Nanobody design against a YlxM family protein

The target is a YlxM family DNA-binding protein from Galactobacillus timonensis.

Target sequence: MMLDKITANALLDYYGNLLTERQRTLCRYYFEEDLSYQEIAENEGISRTAVYDTISVSRTQLENYESVLHLYGNAQRRNALYEALDNATTDPAVKNIVNQLRKIETEGE

Starting nanobody, numbered sequentially rather than by an antibody scheme: DVQLVESGGGLVQPGGSLRLSCAASESISRLNYVAWYRQGPGEQRELVAVITNKGSTAYADSVKGRFTISRDNAKNMVYLLMSNLRPEDTAVYYCNREDPGPWGQGTQVTVSS

Folding the sequences together gives this model.
Amino acid sequence: MMLDKITANALLDYYGNLLTERQRTLCRYYFEEDLSYQEIAENEGISRTAVYDTISVSRTQLENYESVLHLYGNAQRRNALYEALDNATTDPAVKNIVNQLRKIETEGE
Amino acid sequence: DVQLVESGGGLVQPGGSLRLSCAASESISRLNYVAWYRQGPGEQRELVAVITNKGSTAYADSVKGRFTISRDNAKNMVYLLMSNLRPEDTAVYYCNREDPGPWGQGTQVTVSS
């Protein structure tokens, strides 16, 4: 459950704007704000079943986007390589290049 | 922030084609993705197609096989080629990025005989 929410939040950061506004809102309540299905249902004036179904569909959609677009998986692979390179060297010039690469990952440019 | 402006909409007959353009104010290679959306009368905005900075694409089921998203980094343009258009494709089309700013005016596509 906790690992699932961590991964879901990462996918939501990458792909949330590809969901409908309703899907995004309910997913933020559940994965980011850690509200229960019941609390979300009360806040939104809908059934708990409707909340569960919307979040379930949204999770499937996020996983499908990742399976095709690979933004999250590719970032994880690059960061692992940066860590390996940083650990394999003592050269400050190389470490500086690794730090520049890491900055690109977090700012987008 | 990168600004995105839509153009290329118009009136077209069923079965026709149009190419929509999304012009960026700065380099699109910095964006993780650019996506096209559409909003029909009285409907919620829905995803149509997305293209990543590496060229990977995904499409809504309703347009798969008929629409093609592409990018031209040199011109800072993203395109949506729409083929075999149907009346249900009638909508205002928008492009936006992963971390969206305000939605633009969009470009109207009307498919009618």

Every structure and effect described here is a computed prediction, not a measurement.

Round 1. Q: What does R30S do in the nanobody's CDR1? A: It is predicted to diminish binding. R30 has no stable contact with the target, yet with serine there the nanobody cannot be placed with confidence, so the contacts offer no explanation. The starting design remains the incumbent, the best design so far, on which each new variant is built.

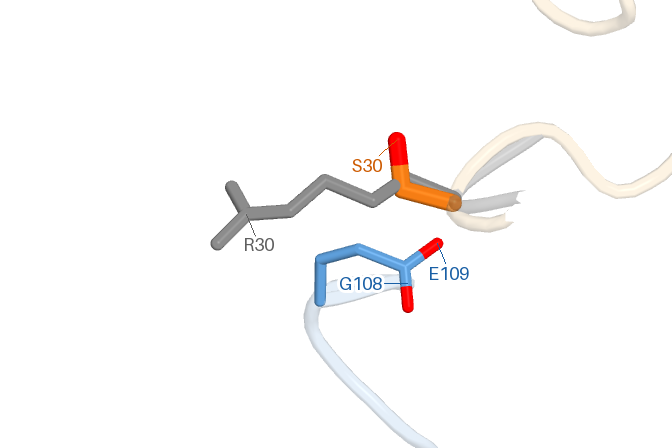
R30S laid onto the earlier pose near target G108 and E109, with the old side chain in gray, the new one in orange and target residues in blue. Dashes in these pictures mark polar contacts in a single prediction; the text counts only contacts that most of the models share.

Round 2. Q: How does P100G fare in CDR3? A: Predicted affinity is about the same. The proline ring rests against target N17, while glycine, with no side chain, only grazes it. That packing therefore seems to contribute little. The incumbent keeps its proline.

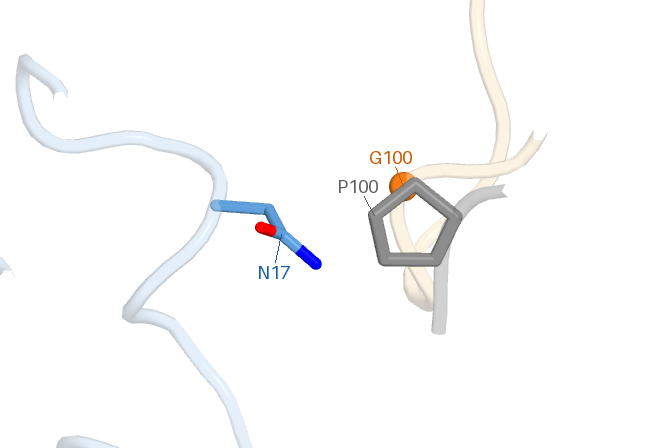
P100G beside target N17.

Round 3. Q: What happens with E98S, also in CDR3? A: The variant is predicted to bind more weakly. E98 only brushes target D13, Y14 and N17, but with a small, neutral serine there is no reliable binding mode. The glutamate stays, and it may matter more than its light contacts suggest.

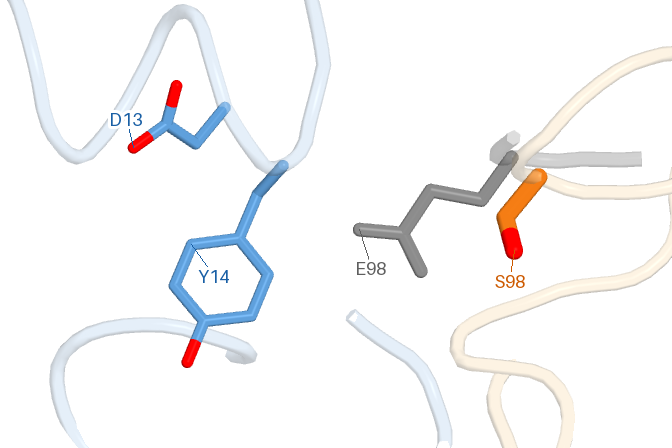
E98S with target D13 and Y14.

Round 4. Q: What comes of S56M in CDR2? A: It is expected to hurt. S56 lies against target L69, and methionine would seem a natural partner for a leucine, but the variant's placement becomes uncertain. A hydrophobic neighbour is evidently no guarantee that a hydrophobic side chain will suit, and serine is retained.

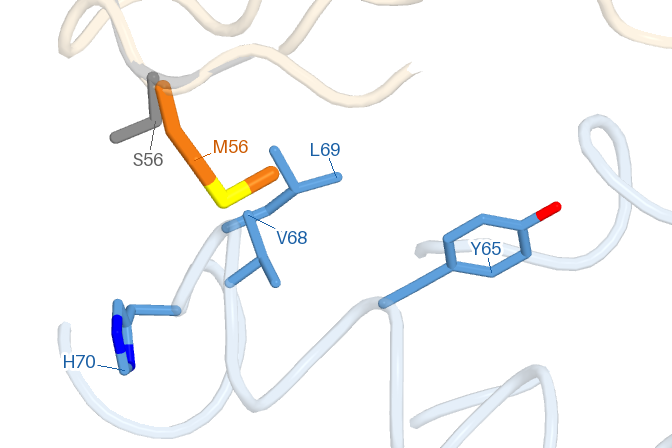
S56M laid onto the earlier pose, with target Y65, V68, L69 and H70.

Round 5. Q: What if the charge at nanobody position 98 is reversed, with E98R? A: Predicted affinity decreases. The glutamate sits at the fringe of target D13, so arginine could in principle find an opposite charge there. No dependable complex emerges to support that idea, and the incumbent is unchanged.

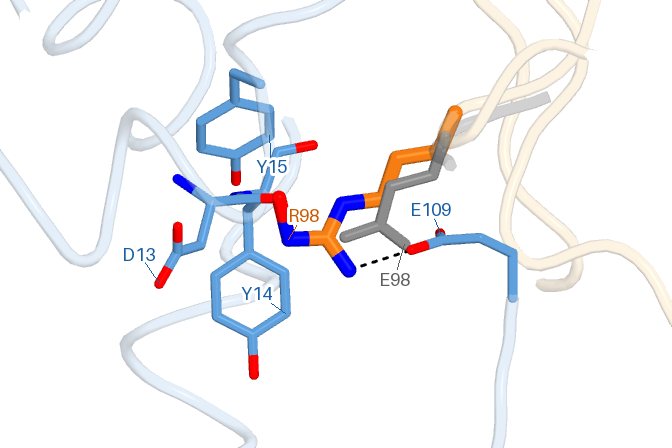
E98R with target D13, Y14, Y15 and E109.

Round 6. Q: And a hydrophobic residue in the same place, E98I? A: The predicted effect is negative. Isoleucine might be imagined leaning on the ring of target Y14, which E98 skims, but the model finds no convincing arrangement. Serine, arginine and isoleucine differ widely yet all remove the carboxylate, which suggests that the acid itself is useful. E98 stays.

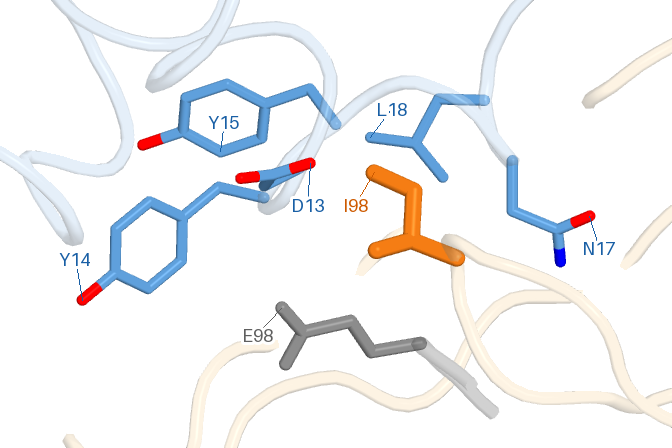
E98I laid onto the earlier pose, with target D13, Y14, Y15, N17 and L18.

Round 7. Q: What does S56L do in CDR2? A: It is predicted to diminish binding and is set aside. Where serine sits against target L69, leucine leaves the docking unresolved, as methionine does. One inference is that this spot does not reward added bulk that is purely nonpolar.

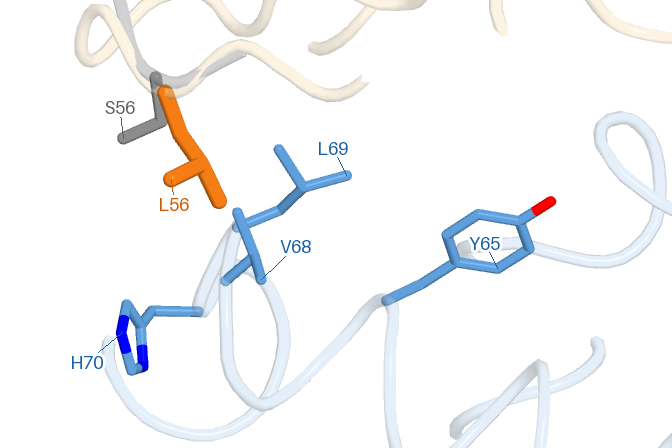
S56L laid onto the earlier pose, with target Y65, V68, L69 and H70.

Round 8. Q: How does the nanobody respond to T52L, nearby in CDR2? A: Weaker binding is predicted. T52 nestles against target L69 and L71, and with leucine no trustworthy pose is found. The compact threonine may already fill the available space, or its hydroxyl may help shape the loop. It remains in the incumbent.

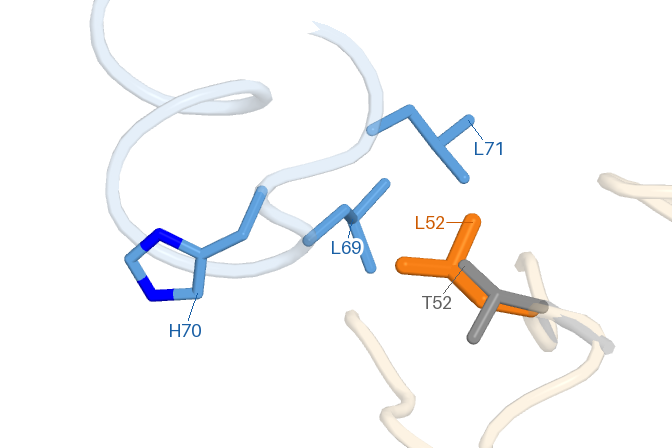
T52L laid onto the earlier pose, with target L69, H70 and L71.

Round 9. Q: What is the effect of P100L in CDR3? A: It is expected to hurt. Proline rests on target N17, whereas the leucine variant has no well-defined position on the target. Since glycine is tolerated, losing the ring is unlikely to be the whole cause, and a larger, greasy side chain may sit poorly beside the polar asparagine. Proline is kept.

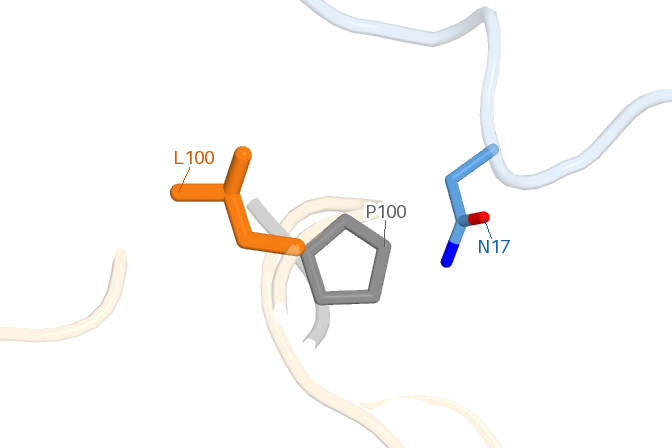
P100L laid onto the earlier pose, beside target N17.

Round 10. Q: What follows from N32Y in CDR1? A: Predicted affinity falls. N32 leans on target L71, and although tyrosine offers more surface to a leucine, the modelled complex becomes unreliable. A broad, rigid ring may be hard to accommodate here. The starting design is still the incumbent.

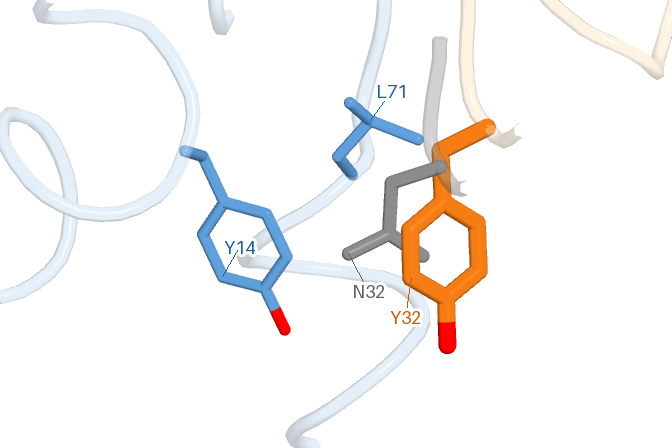
N32Y with target Y14 and L71.

Round 11. Q: What about S56R in CDR2? A: It is predicted to boost binding. Arginine keeps serine's contact with target L69 and also reaches H70, in a target loop, lying against it and forming a hydrogen bond. Its hydrocarbon stem can cover the leucine while its polar tip finds a partner, a combination that methionine and leucine lack and that plausibly explains the difference. This variant becomes the incumbent.

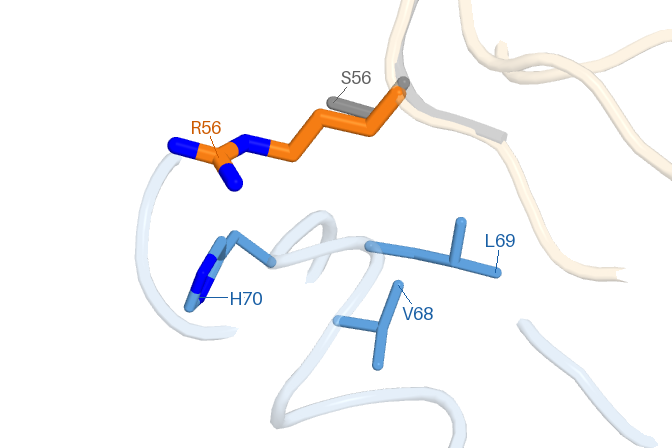
S56R with target V68, L69 and H70.

Round 12. Q: What does shortening the CDR3 acid, E98D, do? A: The variant is predicted to bind more tightly. In the incumbent, E98 now lies against target Y14 and hydrogen-bonds through its backbone to target N17. Aspartate keeps that bond and gives up the Y14 packing, so no added contact accounts for the gain. Of the replacements tried here, only this one preserves the negative charge, and its shorter reach may suit the loop better. D98 is carried forward.

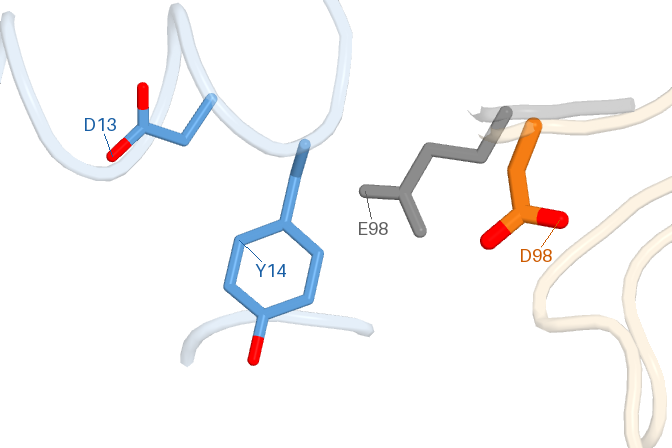
E98D with target D13 and Y14.

Round 13. Q: What happens when Y33V in CDR1 is combined with D98S and D99S in CDR3? A: Predicted affinity decreases sharply. In the incumbent, Y33 covers target L18, the D98 backbone bonds to target N17, and D99 just grazes target G108. The variant has no credible docked position. It loses an aromatic ring and both acids together, so the blame cannot be divided, though serine at 98 is also unfavorable in round 3. All three substitutions are dropped.

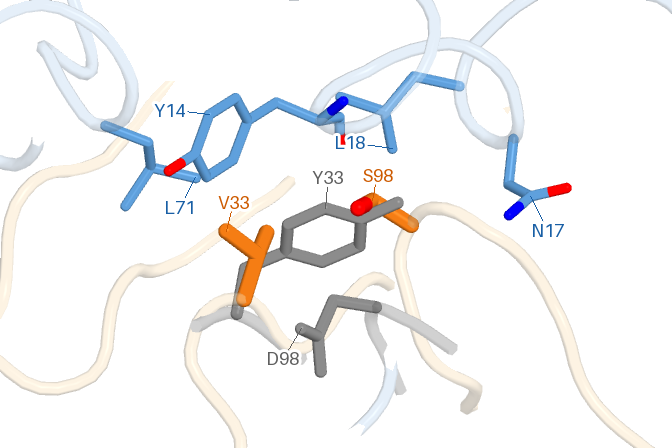
Y33V and D98S laid onto the earlier pose, with target Y14, N17, L18 and L71.

Round 14. Q: How do Y33P, A58G and P100I, one in each CDR, fare together? A: The predicted effect is strongly negative, and the nanobody docks differently. Position 33 leaves target L18 for I6. Position 58 trades a light touch on target Y65 and L69 for one on M2, and position 100 moves from target N17 to Y72, A75, Q76 and N79. These contacts belong to a different pose and do not add to the old interface. Both this round and the previous one remove the ring at 33, though neither isolates that loss. The incumbent stands.

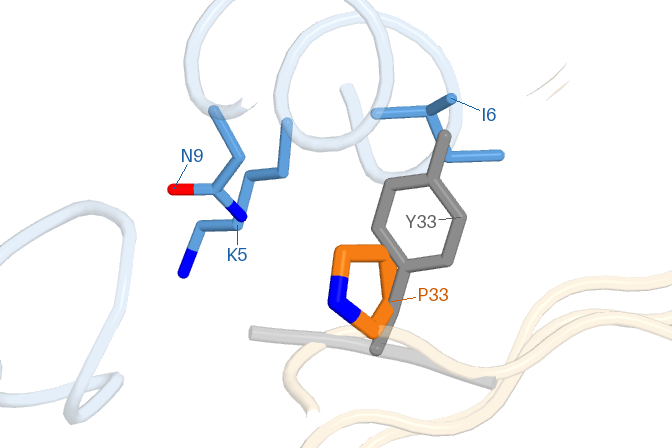
Y33P with the old nanobody laid onto the new pose, near target K5, I6 and N9.

Round 15. Q: What does D99T do on its own in CDR3? A: It is predicted to diminish binding. D99 has only a glancing contact with target G108, while T99 makes a backbone hydrogen bond to target N17, so the contacts do not explain the loss. Perhaps the missing charge or the branched side chain costs more than the bond returns. D99 is retained.

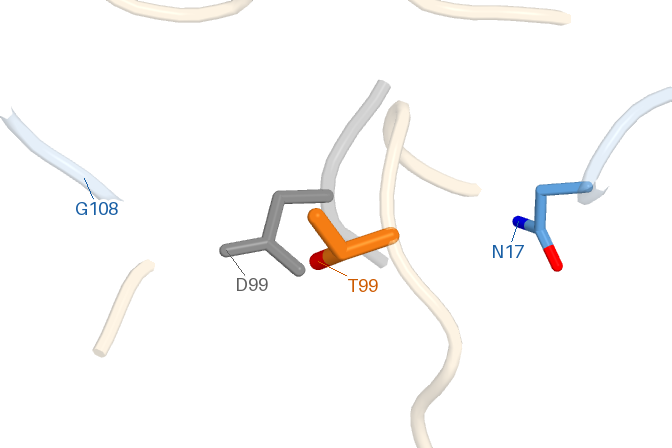
D99T with target N17 and G108.

Round 16. Q: What comes of N32K and Y33F in CDR1, together with A58L in CDR2? A: Predicted affinity increases. K32 keeps asparagine's contact with target L71 and extends to target Y14. F33 sheds the hydroxyl but still covers target L18. Where A58 only skims target Y65 and L69, L58 settles against both and against V68 too. Filling out that hydrophobic patch is an attractive explanation, but no substitution is tested alone, so the credit is shared. All three enter the incumbent.

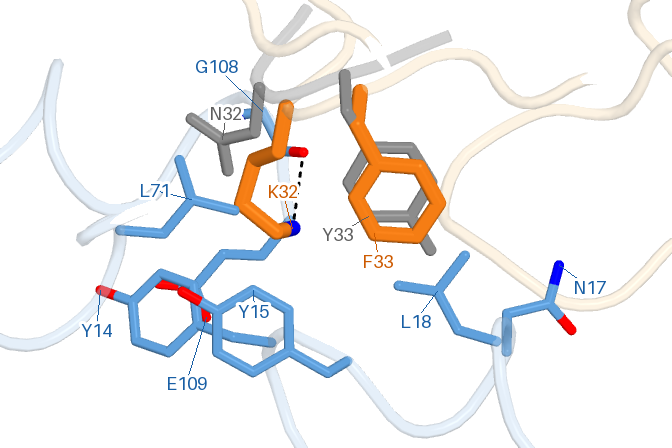
Y33F and N32K with target Y14, Y15, N17, L18, L71, G108 and E109.

Round 17. Q: What does R30S do in CDR1 of the present incumbent? A: This time it is expected to help, and it is adopted. Neither arginine nor serine holds a lasting contact with the target, so any benefit is presumably indirect. The reversal from round 1 shows that a substitution's predicted effect can depend on the rest of the sequence, which now includes a lysine nearby at 32.

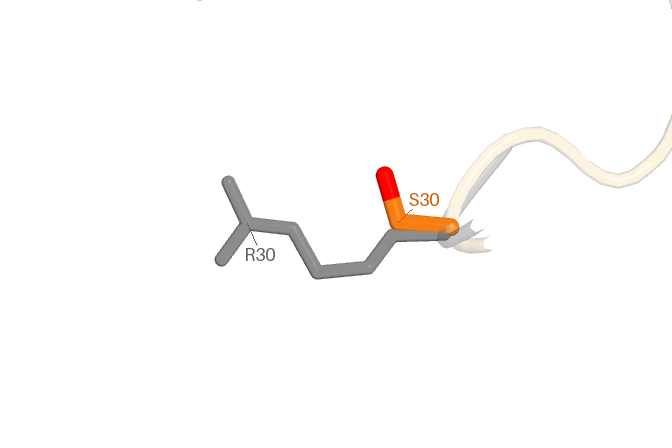
R30S, with no target residue close enough to be drawn.

Round 18. Q: How does P100G fare against this background? A: Predicted binding is essentially unchanged. Proline and glycine alike only brush target N17. Elsewhere in CDR3, a backbone hydrogen bond to N17 passes from R97 to D98, which suggests that the loop can hold this asparagine in more than one way. The incumbent keeps P100.

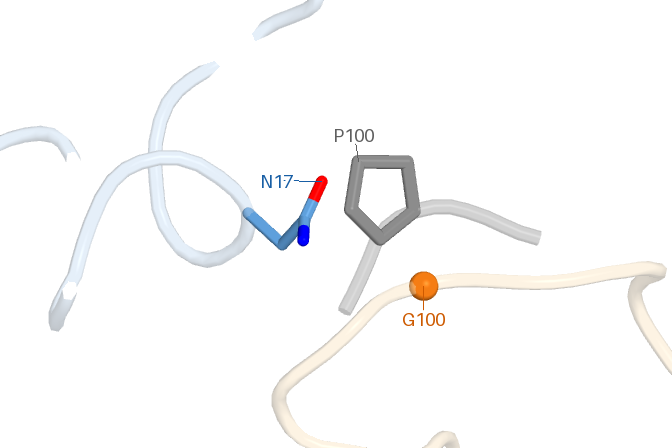
P100G next to target N17.

Round 19. Q: What is the result of K54G in CDR2? A: The variant is predicted to bind more tightly and becomes the incumbent. Neither residue makes a persistent contact with the target, so the contacts give no reason. Glycine can adopt backbone angles that are difficult for other residues, and it may ease the turn between nanobody T52 and R56, both of which do meet the target.

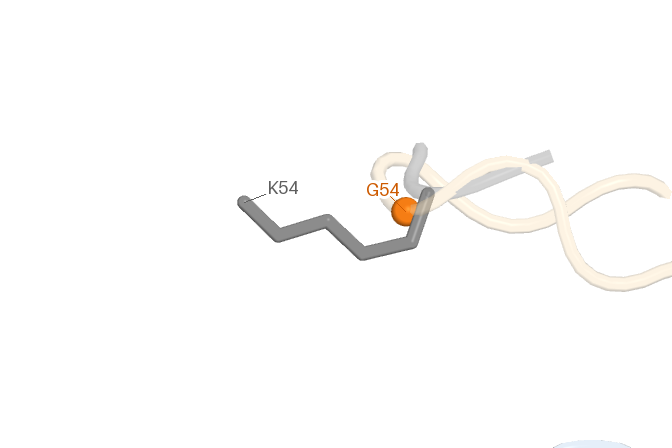
K54G, with no target residue near enough to appear.

The best design overall is this last incumbent, carrying R30S, N32K, Y33F, K54G, S56R, A58L and E98D. It is predicted to bind far more tightly than the start, and its interface is modelled with confidence.

Final nanobody: DVQLVESGGGLVQPGGSLRLSCAASESISSLKFVAWYRQGPGEQRELVAVITNGGRTLYADSVKGRFTISRDNAKNMVYLLMSNLRPEDTAVYYCNRDDPGPWGQGTQVTVSS

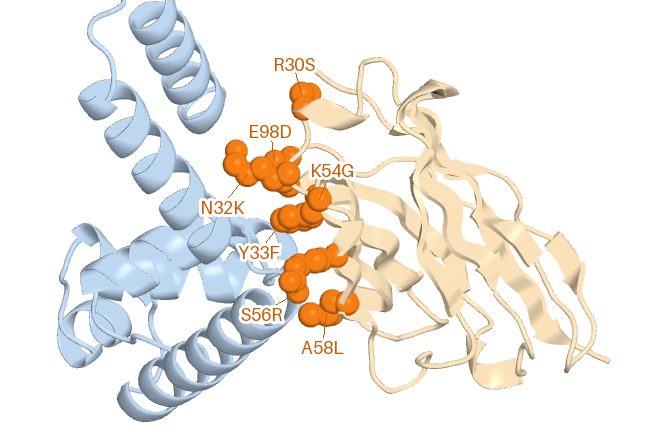
The whole final complex, with the target in pale blue, the nanobody in pale orange and side chains that differ from the start as orange spheres.

What does this target want from a binder? The predictions favor close nonpolar cover for a largely helical patch. Nanobody F33 lies on target Y15 and L18, framework L47 on L18 and Y65, V50 on L18 and L69, and L58 on Y65, V68 and L69. A compact T52 meets target L69 and L71, and the flexible K32 rests on target Y14.

They also favor polar anchors around that patch. Nanobody position 56 suits a long side chain with a hydrogen-bonding tip: arginine lies along target L69 and H70, and bonds to H70 and the backbone of V68. Framework Y37 bonds to the backbone of target N17, a residue that the backbones of nanobody R97 and D99 also engage. Aspartate is preferred at 98 and 99, and, away from the interface, so are glycine at 54 and, in the later background, serine at 30.

In the backgrounds tried, the predictions argue against methionine or leucine at nanobody position 56, leucine at 52 or 100, tyrosine at 32, and giving up the acid at 98 or 99. Removing the aromatic ring at 33 also looks risky, although it is only tested alongside other substitutions.